# Minibinder edits against a bacterial response regulator

The target is a bacterial response regulator, or possibly one domain of it.

Target sequence: MAPKVLIVEDTPLNMELAKDILEVAGFEVLAAVDAAQCFAILADHRPDLILMDVQLPGKDGLQITRELRANPETQDLTIVAMTAYAMVEDERRIKEAGCDGYLTKPIQTRMLAKQVASLLNRKREGASRVPEQDGRAS

The starting design is an 81-residue minibinder: SEFERKEAERRRALAEVERLGPTPQQAQLVSQHVEWLRQAKERARRSGREADKAEALEVLKRLLPFLARVISMIRARKAAQ

The site on the target centers on a helical stretch, where the nonpolar L13, L17, I21 and V24 lie among the acidic E16, D20 and E23. A neighboring target loop adds P106, I107, T109 and R110. The binder covers this surface with its second and third helices.

All structures and changes in binding described here come from computation, not from measurement. Each mutant is made from the running best and compared with it, beginning with the starting design.

## F66N

F66N is predicted to bind far worse. In the starting design, F66 on the binder's third helix lies against the target's L13, E16 and L17. Asparagine gives up that packing for a hydrogen bond to target D20, while binder H33 loses its own bond to D20 and binder R69 comes away from L13. A small polar group appears to be a poor substitute for a ring covering two leucines.

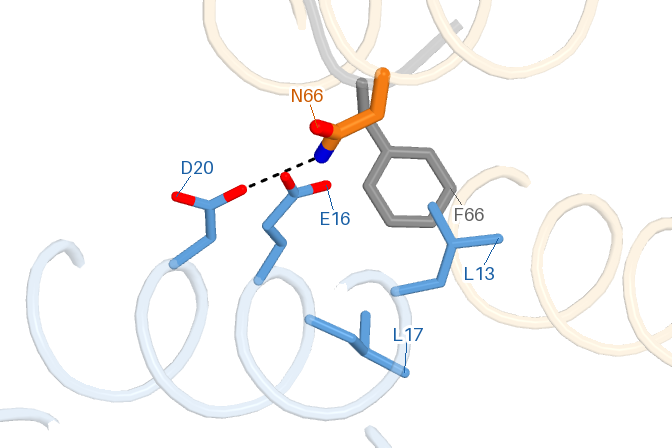
F66N beside target L13, E16, L17 and D20, with the old side chain in gray, the new one in orange and target residues in blue. Only one of the repeated predictions is pictured each time, with dashes for its possible hydrogen bonds; the text follows the consensus of the predictions, so the two can differ.

## V70P

V70P gives a large predicted loss. Binder V70 rests on target L13 from the third helix, and with proline there the complex cannot be modelled reliably. Proline lacks the backbone NH needed for helical hydrogen bonding, so it probably distorts the helix.

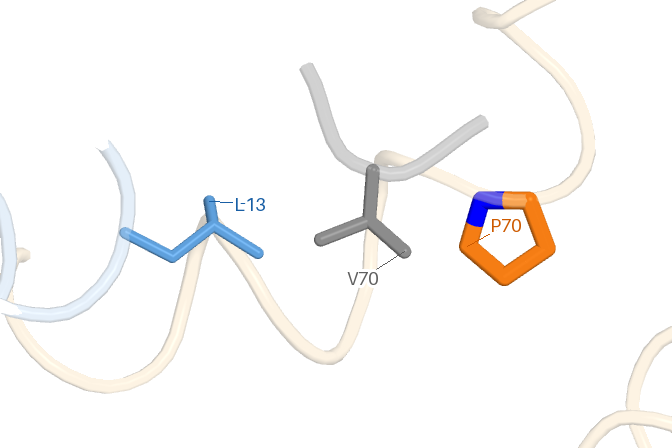
V70P, overlaid on the earlier design's pose, with target L13.

## E58W

With E58W, predicted binding is much worse. Binder E58, in the third helix, only grazes target V24, yet the tryptophan mutant has no dependable placement on the target. So faint a contact does not explain the loss, though the bulky ring may be hard to accommodate.

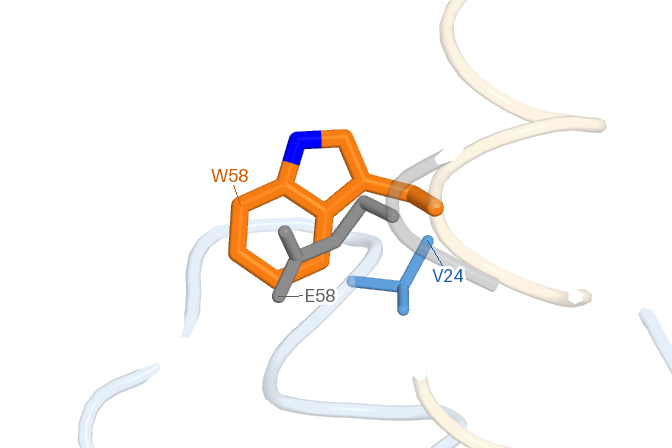
E58W next to target V24.

## F66A

F66A is predicted to bind far worse, and its binding mode is uncertain. Alanine's methyl group cannot span target L13, E16 and L17 as the binder's phenylalanine does. Since alanine suits helices well, missing packing is a likelier cause than a damaged backbone.

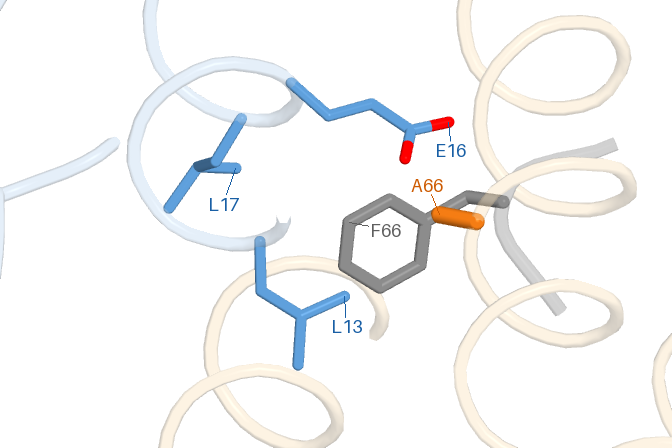
F66A with target L13, E16 and L17.

## F66W

F66W brings a large predicted loss. Tryptophan still touches target L13 and E16 and adds a hydrogen bond to the L13 backbone, but it loses phenylalanine's contact with L17. Binder Q32 also leaves L17, while gaining a backbone hydrogen bond with target T109, and binder H33 loses its bond to target D20. The larger ring seems to unsettle the fit around L17, at a cost the new hydrogen bonds do not repay.

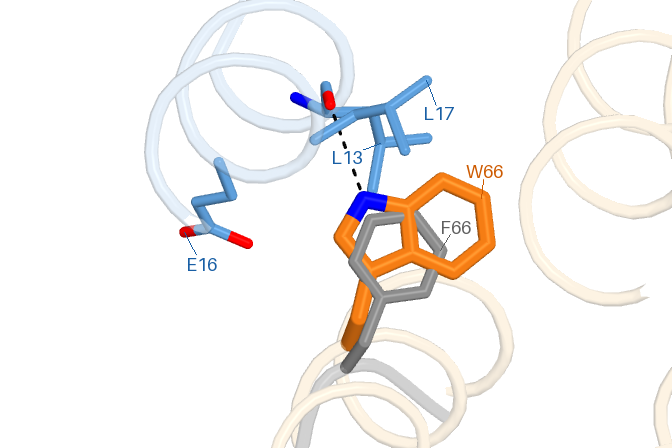
F66W against target L13, E16 and L17.

## W36Y

W36Y is predicted to bind much worse. W36, on the binder's second helix, contacts the target's D20, I21, V24 and T109, whereas the tyrosine mutant yields no trustworthy pose. One possible reason is that tyrosine pushes a hydroxyl toward the nonpolar I21 and V24, where it would shed water without finding a partner.

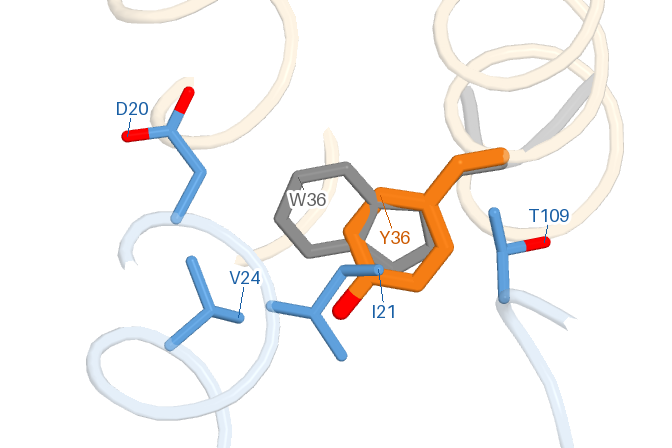
W36Y among target D20, I21, V24 and T109.

## W36F

W36F is predicted to bind better. Phenylalanine keeps tryptophan's contacts with target I21, V24 and T109 and drops the one with D20. Binder H33 now packs against D20, and binder V59 reaches target V24. A compact, wholly nonpolar ring may let the neighboring side chains settle onto the target. The contrast with tyrosine, which differs only by its hydroxyl, suggests that this spot has no place for that group. W36F is carried forward as the running best.

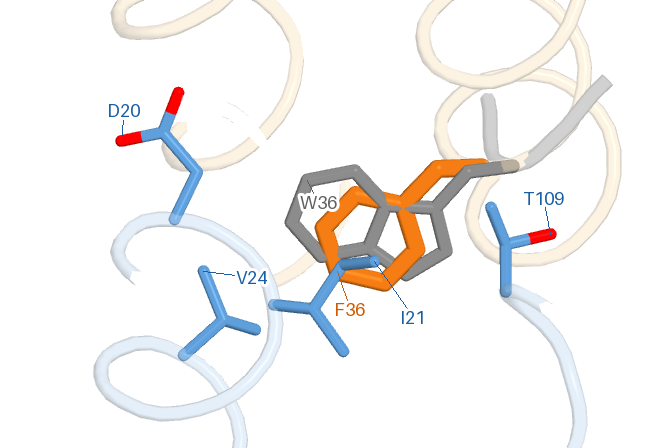
W36F with target D20, I21, V24 and T109.

## E35P

For E35P the prediction is a large loss. Binder E35 makes only glancing contact with target T109, so its side chain has little to lose, but the mutant cannot be placed with confidence. Proline probably disrupts the second helix, right beside F36 and about a turn from Q32 and H33.

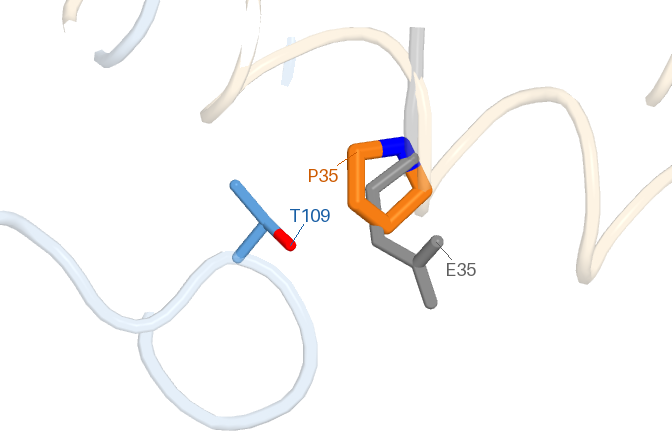
E35P, superimposed on the earlier design's pose, near target T109.

## L29I + M73L

L29I + M73L leaves predicted binding about the same. On the binder's second helix, isoleucine keeps leucine's contacts with target L13 and N14 and adds L17. On the third, leucine touches L13 as methionine did. Both edits preserve nonpolar character and rough size, which may be why the pair is tolerated. The added contact comes with no clear benefit, and neither edit is kept.

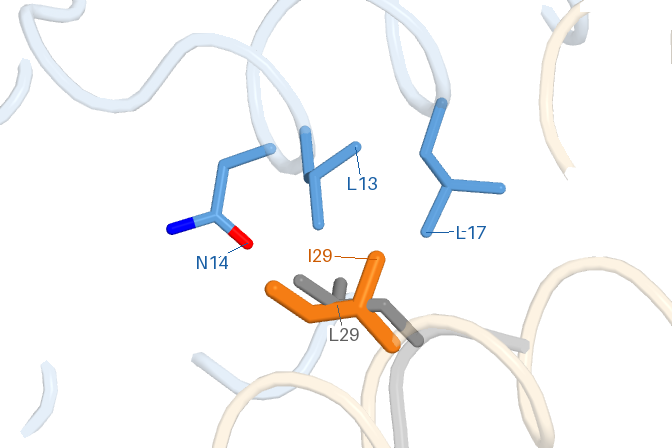
The L29I edit with target L13, N14 and L17.

## S72G

S72G makes no appreciable difference to predicted binding. Neither serine nor glycine at this position in the binder's third helix has a lasting contact with the target. Glycine tends to loosen helices, but no such cost shows here. The running best keeps its serine.

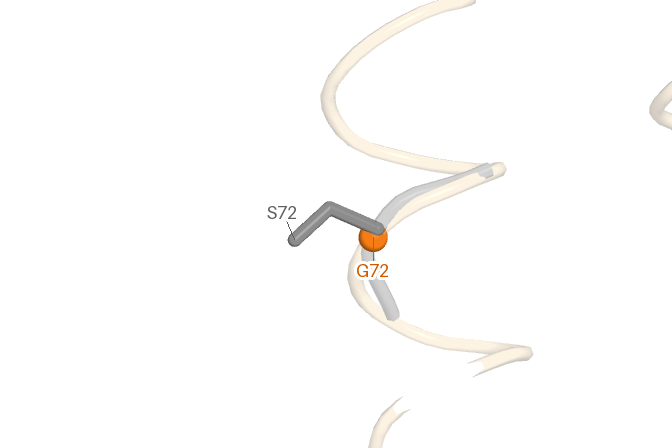
S72G, with no target residue close enough to be drawn.

## R69E

R69E is predicted to bind far worse. Binder R69, in the third helix, leans on target L13 and forms a salt bridge with target E16. With glutamate, no reliable complex emerges. Reversing the charge removes the salt bridge and would put two acids side by side, a likely source of repulsion.

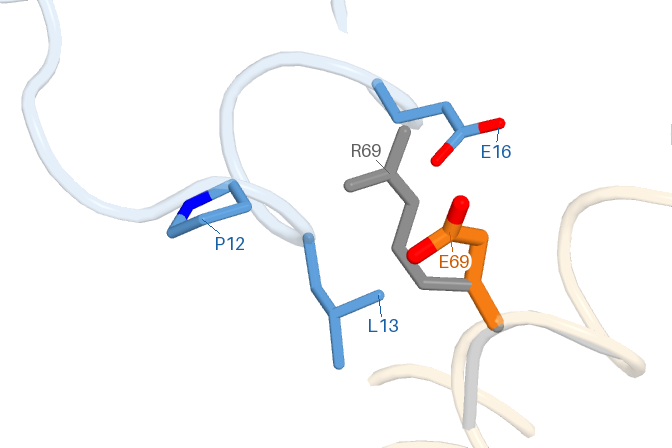
R69E, laid over the earlier design's pose, with target P12, L13 and E16.

## Q32E + R62K

Predicted binding is essentially unchanged by Q32E + R62K. Binder Q32 packs against target L17 and hydrogen bonds to the backbone of I107, whereas glutamate only brushes L17 and the loop from I107 to T109. On the third helix, binder R62 forms salt bridges with target D20 and E23. Lysine keeps the E23 bridge and lies against D20 and V24.

Retaining a long, positive side chain by these acids may be enough, and the Q32 hydrogen bond looks dispensable in this pairing. The separate effects of the edits are unknown, and neither is carried forward.

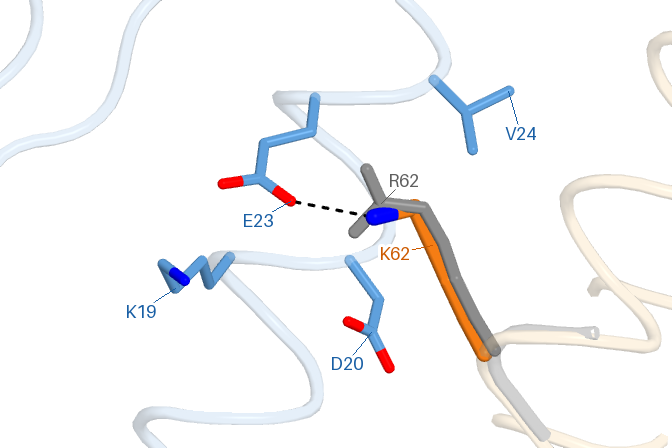
The R62K edit facing target K19, D20, E23 and V24.

## E35R + F66L

E35R + F66L produces a large predicted loss, with no well-defined pose. Binder E35 had little contact with target T109, while F66 covered target L13, E16 and L17. Leucine is nonpolar but lacks the broad, flat face of phenylalanine. The earlier mutants at position 66 make it the natural suspect, although the charge reversal at 35 could also contribute.

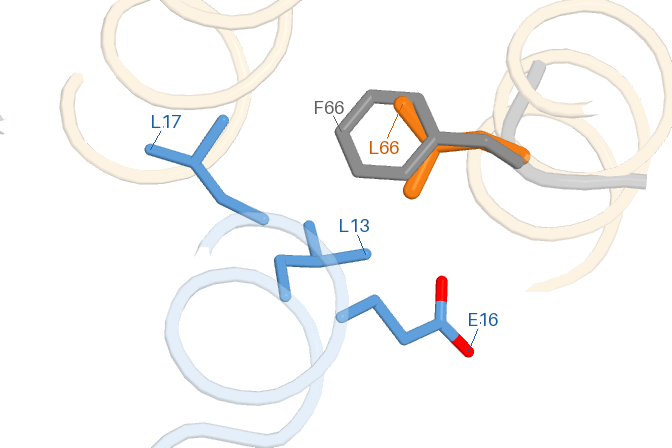
The F66L edit with target L13, E16 and L17.

## Q39L + E55N

Q39L + E55N is predicted to bind worse. Binder residue 39, in the second helix, still touches target R110, and binder residue 55, in the third, still touches target V24. The contacts therefore do not account for the loss. Leucine may be a poorer neighbor for a charged arginine, or asparagine may weaken the helix, but this mutant cannot separate those possibilities.

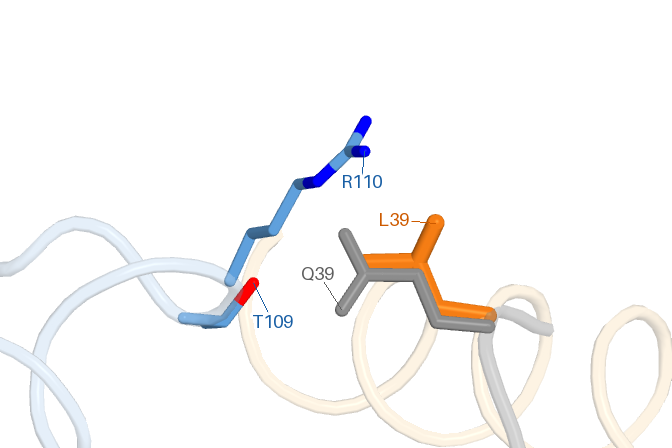
The Q39L edit beside target T109 and R110.

## M73W

M73W is predicted to bind far worse. Binder M73 touches target L13, and tryptophan reaches both L13 and P12, but binder R69 loses its packing on L13. The rigid, bulky ring may crowd a spot that several binder side chains share. Touching more of the target does not by itself make a better fit.

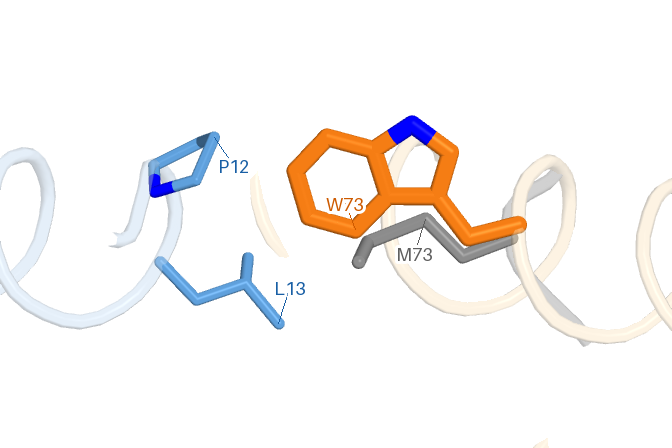
M73W against target P12 and L13.

## R62V

A large predicted loss follows from R62V. Valine still touches target D20, but it does not reach E23 and forms neither of arginine's salt bridges. A new contact between binder Q26 and target L13 does not compensate. Together with the tolerated lysine mutant, this suggests that position 62 needs length and positive charge to meet the target's acids.

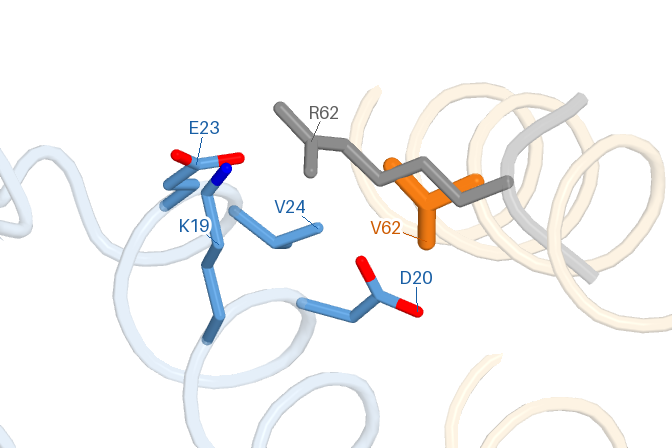
R62V with target K19, D20, E23 and V24.

## F36M + M73R

F36M + M73R is predicted to bind much worse, and its position on the target is unresolved. Binder F36 had packed against target I21, V24 and T109, and binder M73 against target L13. The first edit trades a rigid ring for a flexible chain, and the second brings a charge to a nonpolar contact. Either or both could be responsible.

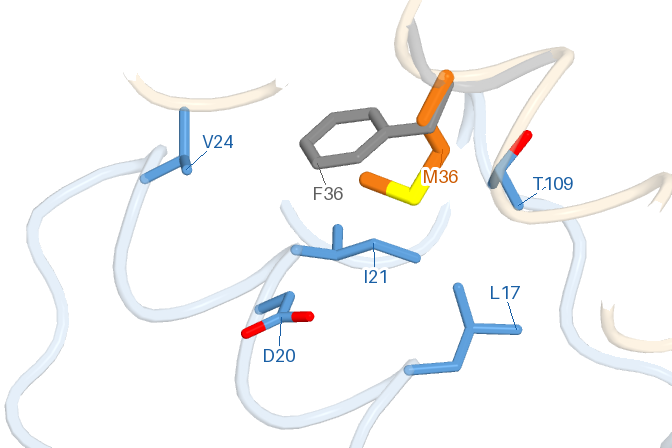
The F36M edit, overlaid on the earlier design's pose, with target L17, D20, I21, V24 and T109.

## L37Y + V70A

L37Y + V70A gives a predicted gain. Position 37, in the binder's second helix, has no persistent target contact as either leucine or tyrosine. At position 70, alanine touches target L13 just as valine did, so the contacts at the edited positions offer no clear explanation.

Alanine favors helices more than valine does and may ease the fit around L13, while tyrosine could act through the binder's own packing. Neither edit is tested alone, so the credit belongs to the pair. Alanine's acceptability does support the idea that V70P suffered through its backbone. Both edits join W36F in the running best.

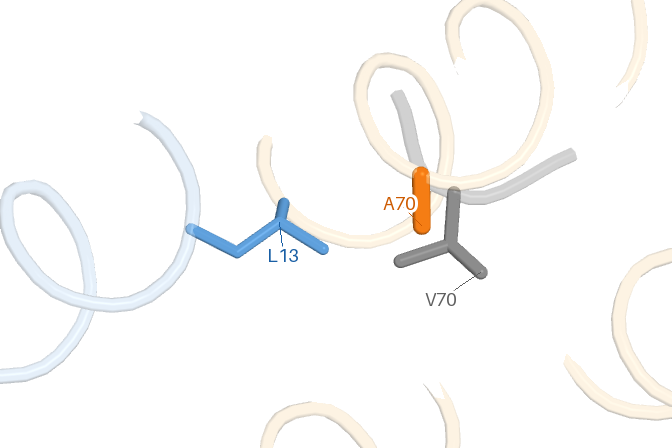
The V70A edit next to target L13.

## R62Y + M73R

R62Y + M73R is predicted to bind far worse, with no convincing model of the complex. In the running best, binder R62 packs against target D20, E23 and V24 and forms salt bridges with both acids, while binder M73 touches target P12 and L13. Tyrosine cannot supply the positive charge at 62, and arginine puts one beside nonpolar residues at 73. Both are plausible causes, and M73R is never tested alone.

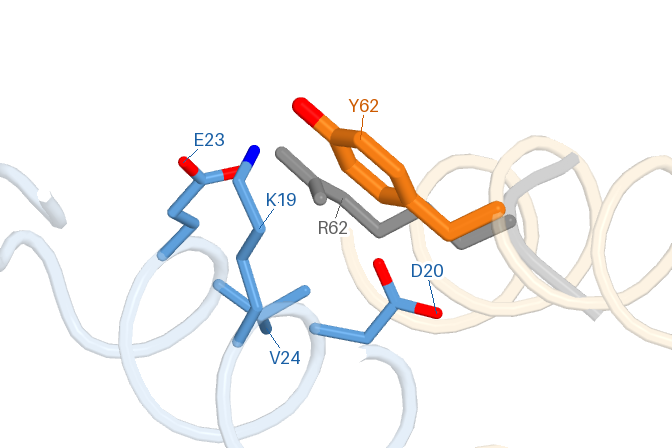
The R62Y edit, superimposed on the earlier design's pose, with target K19, D20, E23 and V24.

## W36F + L37Y + V70A

The best design overall carries W36F + L37Y + V70A. It is predicted to bind far better than the starting design, and its interface is modelled with confidence.

Final sequence: SEFERKEAERRRALAEVERLGPTPQQAQLVSQHVEFYRQAKERARRSGREADKAEALEVLKRLLPFLARAISMIRARKAAQ

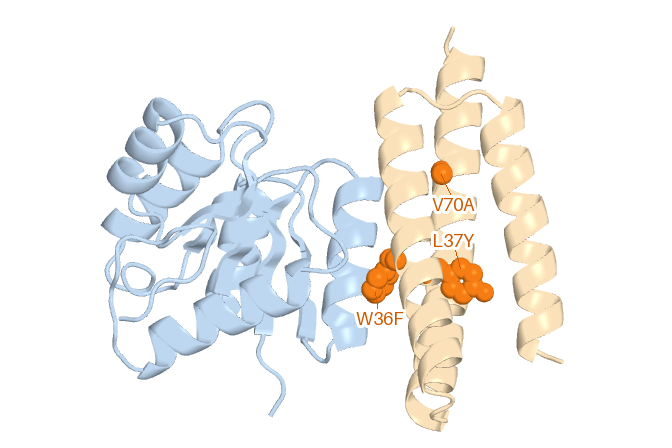
The whole final complex, with the target in pale blue, the binder in pale orange and the side chains that differ from the start as orange spheres.

## What this target wants from a binder

The predictions favor two closely fitted phenylalanines on the binder. F66 covers target L13, E16 and L17, and smaller, polar and larger replacements all fare much worse. F36 meets target I21, V24 and T109, where it outperforms both tryptophan and tyrosine.

Beside this nonpolar core, they favor long, positive side chains facing the target's acids: binder R69 at E16, and binder R62 at D20 and E23. Lysine appears workable at 62, at least alongside Q32E. Binder H33 also hydrogen bonds to target D20, although it is never edited.

Around target L13, modest nonpolar side chains are preferred: leucine or isoleucine at binder position 29, methionine or leucine at 73, and alanine at 70, which is favored together with tyrosine at 37. Binder Q28, Q32 and Q39 meet the target loop, and E55 and V59 border V24, but the evidence on their individual roles is thin.

The predictions argue against proline within either contacting helix, tryptophan at binder positions 58, 66 or 73, and removing the positive charge at 62 or reversing it at 69. An extra contact or hydrogen bond is not favored when it comes at the expense of the existing packing on the target's L13 and L17.